User: What is the target?

Reply: It is a phosphopantetheine-binding protein from Streptomyces, possibly just one domain of it.

User: These are the sequences, with a nanobody as the binder.

Target: MPLNSARFELTQVRADILSLLGEHIPVQEGVPDDEDLSARGLTSMAIVALIYSIEDHFEVEIPESQMQLRNFLTVKGITEIVLANQR

Starting binder: EVQLVESGGGLVQPGGSLRLSCAASGRTPSNGEMGWYRQAPGKGRELVAGIGTRGGSTGYADSVKGRFTISRDNAKNTLYLQMNSLRPEDTAVYYCAFRVLIINEDSLIWHNYWGQGTLVTVSS

The predicted pose of the binder on its target:
Amino acid sequence: MPLNSARFELTQVRADILSLLGEHIPVQEGVPDDEDLSARGLTSMAIVALIYSIEDHFEVEIPESQMQLRNFLTVKGITEIVLANQR
Amino acid sequence: EVQLVESGGGLVQPGGSLRLSCAASGRTPSNGEMGWYRQAPGKGRELVAGIGTRGGSTGYADSVKGRFTISRDNAKNTLYLQMNSLRPEDTAVYYCAFRVLIINEDSLIWHNYWGQGTLVTVSS
Repeated sequence: MPLNSARFELTQVRADILSLLGEHIPVQEGVPDDEDLSARGLTSMAIVALIYSIEDHFEVEIPESQMQLRNFLTVKGITEIVLANQR
Repeated sequence: EVQLVESGGGLVQPGGSLRLSCAASGRTPSNGEMGWYRQAPGKGRELVAGIGTRGGSTGYADSVKGRFTISRDNAKNTLYLQMNSLRPEDTAVYYCAFRVLIINEDSLIWHNYWGQGTLVTVSS
């Protein structure tokens, strides 16, 4: 059977994002999708590092129109950006 | 601030090889993307080869694929371009570039740093 062209499903994308976030903030107790990650200590500089990790891991290029710091403050926001830019 | 210093250019015969180096100082190169650009006389600057922040993702212009190899040595903060099977049309000033995401209030934008360039001449 041919492989699915959607390389990463939502569940896998979310799991991978949590793994990448774990390099910057605590994630072991679980992270609600709509929680403000700045409350867990996610800094602007960590967001920069996270963006590099996301683009490398998922092999995506995030357009500058989506490069607003607020878009990376929730697991839901980050997941939506990844899914929108996958092919 | 990032400072980039290219070296290794020169005069070489067609079919020859050169290795360009770019030493980076200042900000850590691990937070940015690096690449080689070239500008032939009377032409615009074009991307030749790029390498990602962790050194794994590489890309090449079609005109140099199979002949040029980009690499980086993060311990030395140095970017390399191995140029083989050189042709007269490869004659250009070669520039090292480093680009980083910069925080601009609530946005992230790409900022580029350039070296002064090193001349490569491929001629009989």

Where is the site?

Reply: It spans the target's helical stretch from Ser44 to Asp56 and the segment from Met67 to Phe72. Numbering is sequential along each chain, not by an antibody scheme. All structures and outcomes here are computed, with no assay behind them. Each variant is compared with the template, the best design so far, which is initially the starting binder.

User: Is mutating the binder's Leu101 to Tyr, in CDR3, predicted to be worthwhile?

Reply: No, predicted binding declines. Tyr replaces a branched hydrocarbon with a larger aromatic ring, but neither design docks reliably, so contacts cannot explain the result.

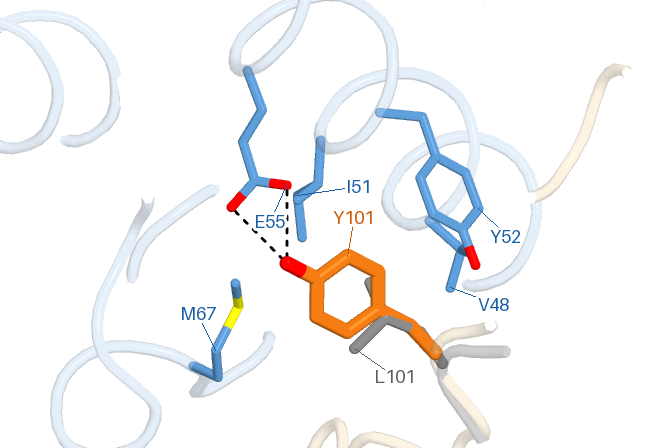
Binder Leu101 to Tyr near target Val48, Ile51 and Tyr52, with the old side chain gray, the new one orange and target residues blue. The close-ups each come from a single predicted structure, whose polar contacts are dashed; only those that persist from model to model count as bonds in the text.

User: Do Leu101 to Ile, Ile103 to Trp and Leu108 to Arg, all in CDR3, improve or spoil modelled binding?

Reply: They spoil it in the model. The loop gains bulk and a positive charge, yet its placement stays uncertain and no single mutation can be blamed.

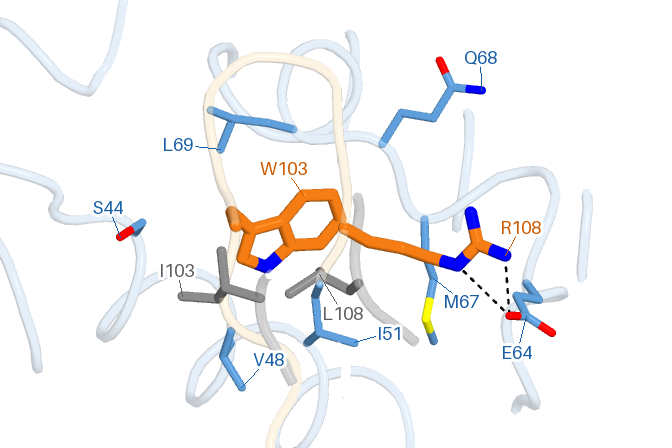
Ile103 to Trp and Leu108 to Arg near target Val48, Met67 and Leu69.

User: Does Arg54 to Val in CDR2, with Leu101 to Phe, gain or lose predicted affinity?

Reply: It loses predicted affinity. Removing a charge and adding a ring makes the binder more hydrophobic, but still yields no dependable complex to interpret.

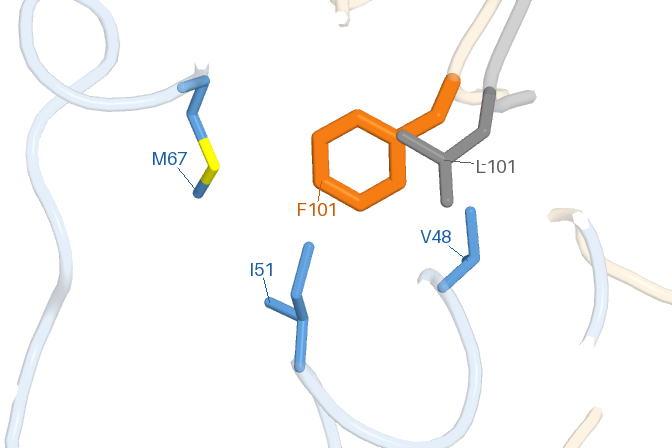
Leu101 to Phe near target Val48, Ile51 and Met67, with the old binder overlaid on the new pose.

User: What affinity change is expected for Gly32 to Asn in CDR1, with Leu101 to Val and Leu108 to Ile?

Reply: A decrease is expected. Val and Ile branch closer to the backbone than Leu and could reshape CDR3, though without a settled pose that is conjecture.

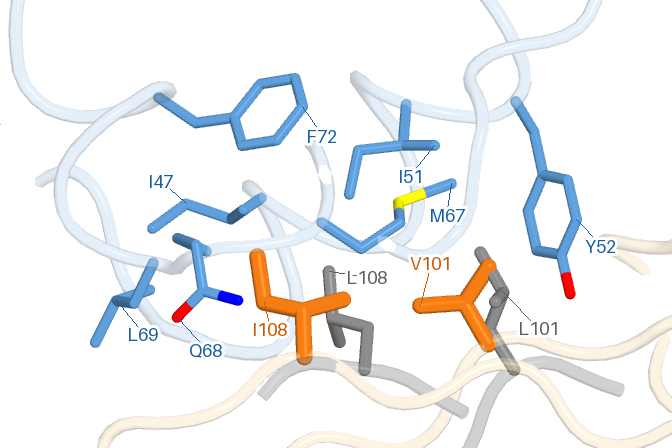
Leu108 to Ile and Leu101 to Val near target Ile51, Met67 and Phe72.

User: Do Asn31 to Asp in CDR1, Gly52 to Tyr in CDR2 and Ile103 to Val strengthen the predicted hold?

Reply: Yes, predicted binding strengthens, and this becomes the template. A defined pose appears. The binder's Asp31 rests against the target's Tyr52, while the binder's own Tyr52 lies on target Glu55 and Asp56. Val103 grazes target Ser44, Val48 and Leu69. A ring offers packing surface that Gly lacks, but the three mutations share the credit.

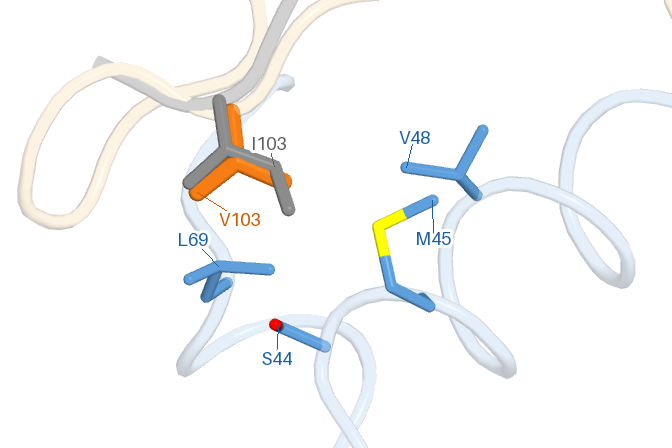
Ile103 to Val near target Ser44, Val48 and Leu69.

User: Would Gly55 to Ser, in CDR2, be worth keeping according to the predictions?

Reply: Yes, modelled binding improves, and Ser55 joins the template. Gly only brushes target Asp56, whereas Ser hydrogen-bonds to it. A small hydroxyl suits a carboxylate, which probably explains the gain. Elsewhere, binder Leu101 settles against target Val48, while binder Arg54 loses its hydrogen bond to target Ser53.

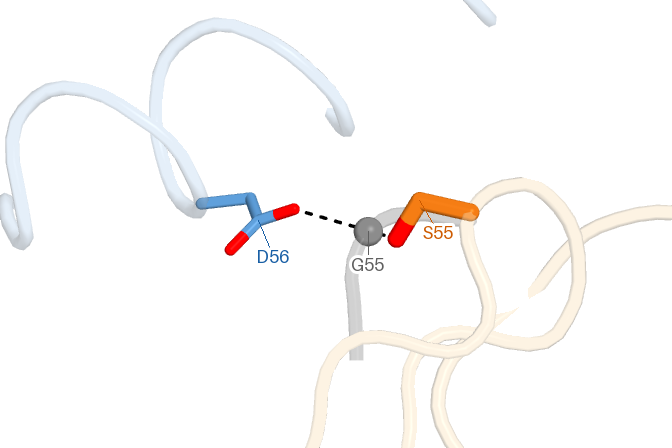
Gly55 to Ser beside target Asp56.

User: Do Gly32 to Lys, Ser57 to Thr in CDR2 and Glu105 to Leu in CDR3 help or harm predicted binding?

Reply: They harm it severely in the prediction, and the pose becomes unreliable. In the template, Gly32 skims target Tyr52, Ser57 hydrogen-bonds to target Asp56, and Glu105 just reaches target Leu69. Lys may crowd the helix, or Thr's extra methyl may disturb the hydrogen bond.

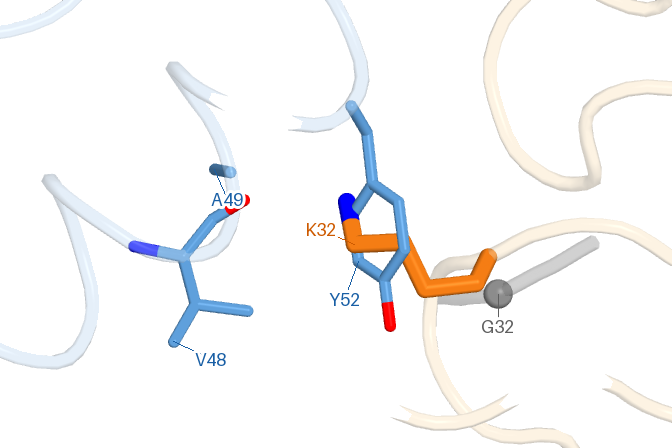
Gly32 to Lys, overlaid on the template's pose, near target Val48, Ala49 and Tyr52.

User: Is affinity predicted to rise or fall with the binder's Asp31 to Ser and Tyr52 to Glu?

Reply: Predicted affinity falls sharply, and no clear docking remains. Asp31 packs on target Tyr52 in the template, and the binder's Tyr52 on target Asp56. Glu would put a negative charge beside that acid, so repulsion is plausible, though the shorter Ser31 may also contribute.

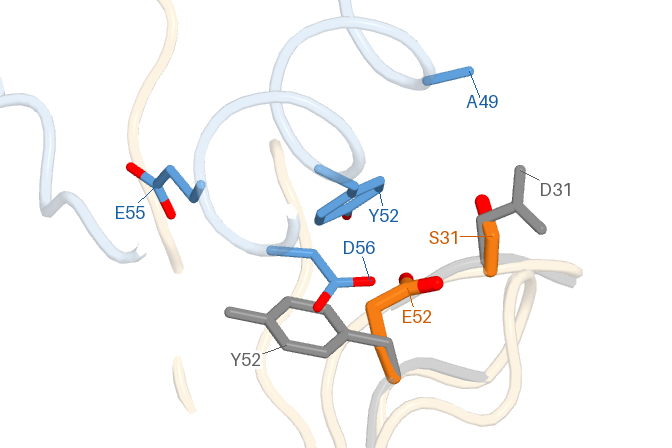
Binder Tyr52 to Glu and Asp31 to Ser, overlaid on the template's pose, near target Tyr52, Glu55 and Asp56.

User: How is affinity expected to change with Glu105 to Gly and Asp106 to Glu, in CDR3?

Reply: It is expected to increase, and both mutations are carried forward. Position 105 still only grazes target Leu69, and position 106 keeps its backbone-to-backbone hydrogen bond with that residue. These unchanged contacts leave the gain unexplained, although Gly might let the loop turn more easily.

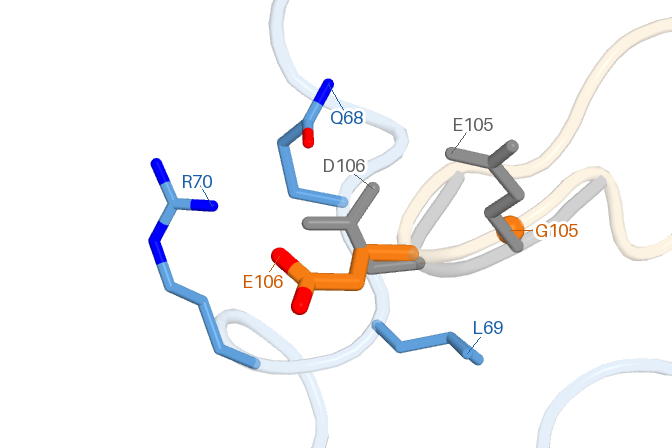
Asp106 to Glu and Glu105 to Gly near target Gln68, Leu69 and Arg70.

User: Do Asp31 to Tyr, Ser107 to Asn and Leu108 to Phe tighten the modelled grip?

Reply: No, modelled binding is far weaker, with no trustworthy pose. In the template, Asp31 lies against target Tyr52 and Ser107 hydrogen-bonds to target Gln68. Leu108 nestles among target Met67, Leu69 and Phe72, its backbone bonded to that of Met67. Either new ring might be too bulky for its place.

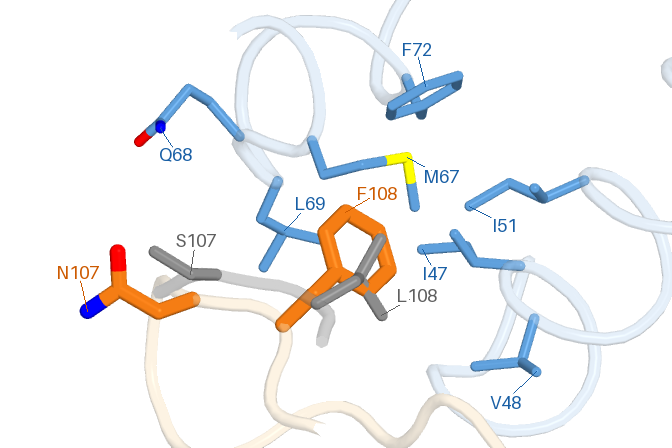
Leu108 to Phe and Ser107 to Asn near target Met67, Gln68, Leu69 and Phe72.

User: Do the predictions support adopting the binder's Tyr52 to Leu with Ser107 to Thr?

Reply: No, predicted binding declines. Leu still packs on target Asp56, but Thr loses Ser's hydrogen bond to target Gln68 and makes only glancing contact from Met67 to Leu69. The cost could come from that bond or from losing Tyr's broad, partly polar side chain.

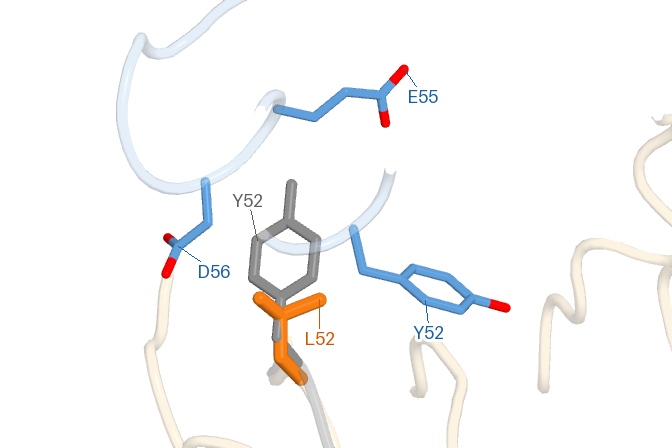
Binder Tyr52 to Leu near target Tyr52, Glu55 and Asp56.

User: Does Ser107 to Tyr alone improve or spoil computed binding?

Reply: It seems to do neither in the model, so the template stays. The hydrogen bond to target Gln68 gives way to packing against the same residue. The ring apparently compensates, suggesting that this bond is replaceable.

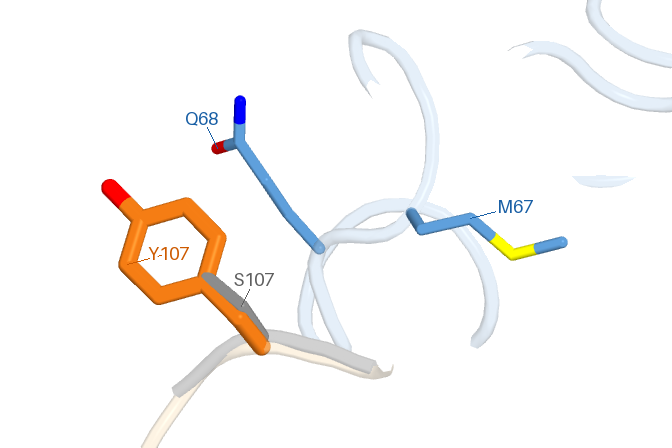
Ser107 to Tyr near target Met67 and Gln68.

User: Does Leu101 to Val with Trp110 to Phe, both in CDR3, gain or lose predicted affinity?

Reply: It loses predicted affinity. Val keeps Leu's contacts with target Val48, Ile51, Tyr52 and Met67, including a backbone hydrogen bond to Tyr52. Phe shifts onto target Ile51, Glu55 and Met67, giving up Trp's packing on target Tyr52 and Glu64 and its backbone hydrogen bond to Glu64. Binder Arg99 gains a salt bridge to target Glu55, while binder Glu33 leaves target Tyr52. The smaller side chains may fill this hydrophobic surface less well.

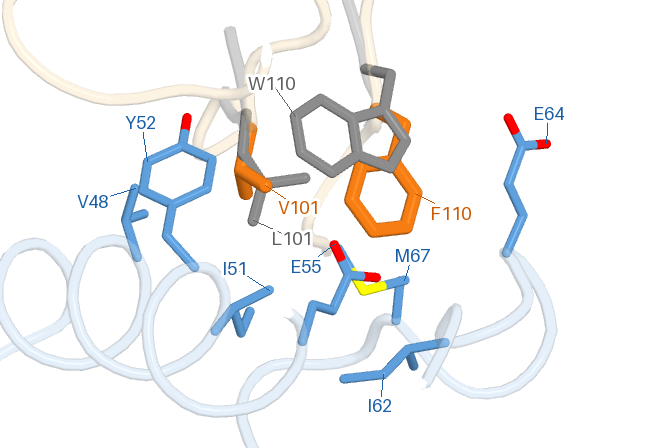
Leu101 to Val and Trp110 to Phe near target Ile51, Tyr52, Glu64 and Met67.

User: What change is expected from Thr53 to Leu in CDR2 and His111 to Ile in CDR3?

Reply: An increase in affinity is expected, making this the template. Neither position touches the target consistently, before or after. However, binder Arg99 forms a salt bridge with target Glu55, and Val103 packs on target Ser44. The effect is probably indirect, through how the loops sit.

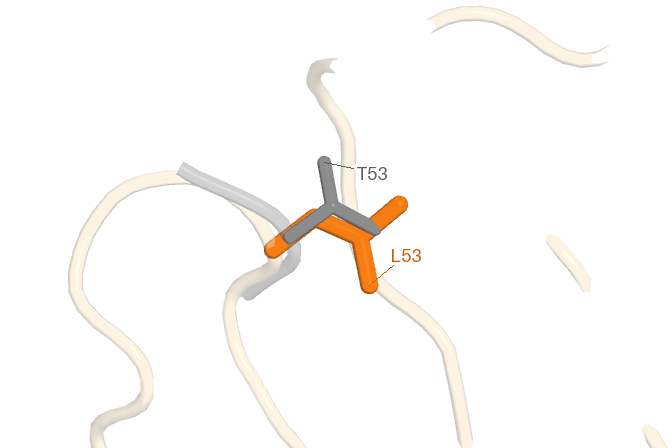
Thr53 to Leu, with no target residue close enough to draw.

User: Does Arg54 to Ile with Ser107 to Tyr strengthen predicted binding?

Reply: No, predicted binding weakens. Arg54 lightly touches target Ala49 and Ser53, and Ile loses that contact. Tyr107 again trades a hydrogen bond for packing on target Gln68. That swap was neutral on the previous template, so losing the long, charged Arg is the likelier cause.

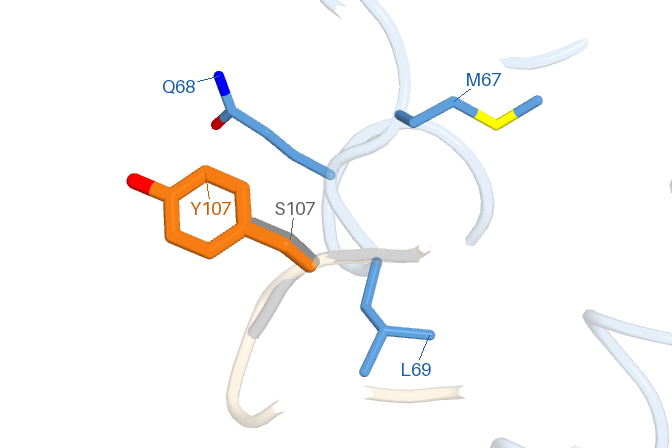
Ser107 to Tyr near target Met67, Gln68 and Leu69.

User: Are Glu33 to Leu in CDR1, Asn104 to Asp in CDR3 and Ser107 to Tyr predicted to be worth keeping?

Reply: Yes, predicted binding improves, and all three enter the template. Glu33 packs on target Tyr52 but sits near the like charge of target Glu55. Leu keeps the packing without the repulsion, a plausible benefit, though not tested alone. Position 104 stays clear of the target, and Tyr107 rests on target Gln68. The binder's Tyr52 now also meets the target's Tyr52, while Arg99 loses its salt bridge.

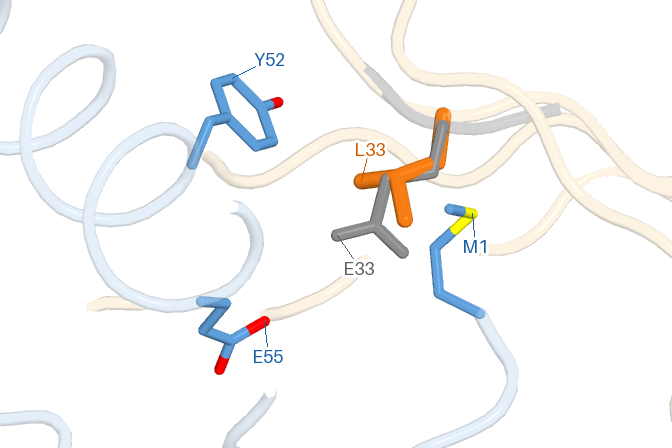
Glu33 to Leu near target Tyr52 and Glu55.

User: Do Val103 to Leu and Leu108 to Asn help or hurt modelled binding?

Reply: They hurt it greatly in the model, leaving the docking uncertain. The template's Leu108 sits among target Ile51, Met67, Leu69 and Phe72, hydrophobic surroundings that probably suit a polar amide poorly. Leu103 may also be too long where Val fits against target Ser44.

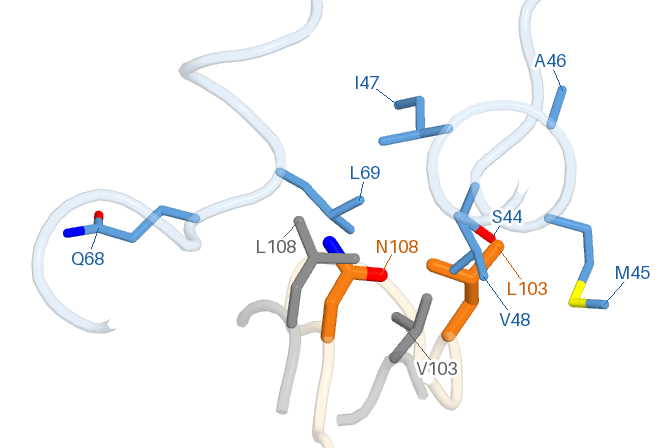
Leu108 to Asn and Val103 to Leu, overlaid on the template's pose, near target Ser44, Val48 and Leu69.

User: Is affinity predicted to rise or fall with Leu33 to Gly, Arg54 to Lys and, in CDR2, Gly59 to Leu?

Reply: Predicted affinity falls steeply. Gly33 cannot supply Leu's packing on target Tyr52, and Lys54 loses Arg's faint touch on target Ala49. Position 59 has no lasting contact either way. Uncovering the target's ring may matter most, but the mutations are not separated.

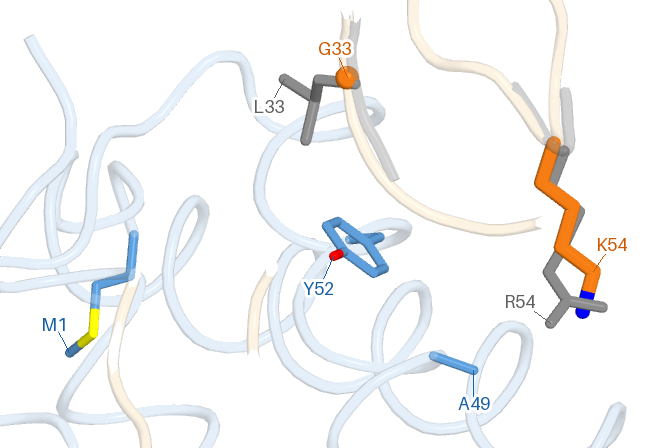
Arg54 to Lys and Leu33 to Gly near target Ala49 and Tyr52.

User: Which design is best overall?

Reply: The template that gained Leu33, Asp104 and Tyr107. It is predicted to bind far better than the start, with a confidently modelled interface.

Final binder: EVQLVESGGGLVQPGGSLRLSCAASGRTPSDGLMGWYRQAPGKGRELVAGIYLRSGSTGYADSVKGRFTISRDNAKNTLYLQMNSLRPEDTAVYYCAFRVLIVDGEYLIWINYWGQGTLVTVSS

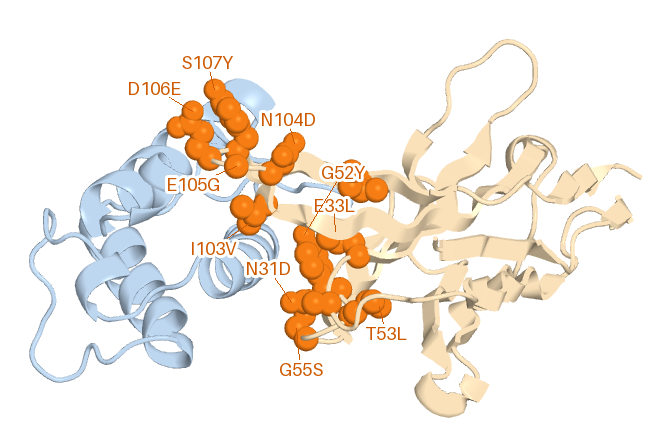
The whole final complex, with the target pale blue, the binder pale orange and side chains that differ from the start as orange spheres.

User: What does this target want from a binder?

Reply: The predictions favor hydrophobic CDR3 side chains at the center. Binder Leu101 covers target Val48, Ile51, Tyr52 and Met67, Leu108 reaches target Ile51, Met67, Leu69 and Phe72, and Trp110 lies on target Tyr52 and Met67. A compact Val103 meets target Ser44. Backbone hydrogen bonds tie binder positions 101, 106 and 108 to target Tyr52, Leu69 and Met67 respectively, while position 107 accepts Ser or Tyr beside target Gln68.

The target's Tyr52 is further enclosed by binder Asp31, Leu33 and Tyr52. For target Asp56, the predictions favor small hydroxyls at binder positions 55 and 57, with the ring at 52 alongside.

They disfavor acids at binder positions 33 and 52, near the target's Glu55 and Asp56, as well as stripping the side chain from 33 or replacing Leu101, Leu108, Trp110 or Arg54. These cautions are inferences, since most come from variants with several mutations.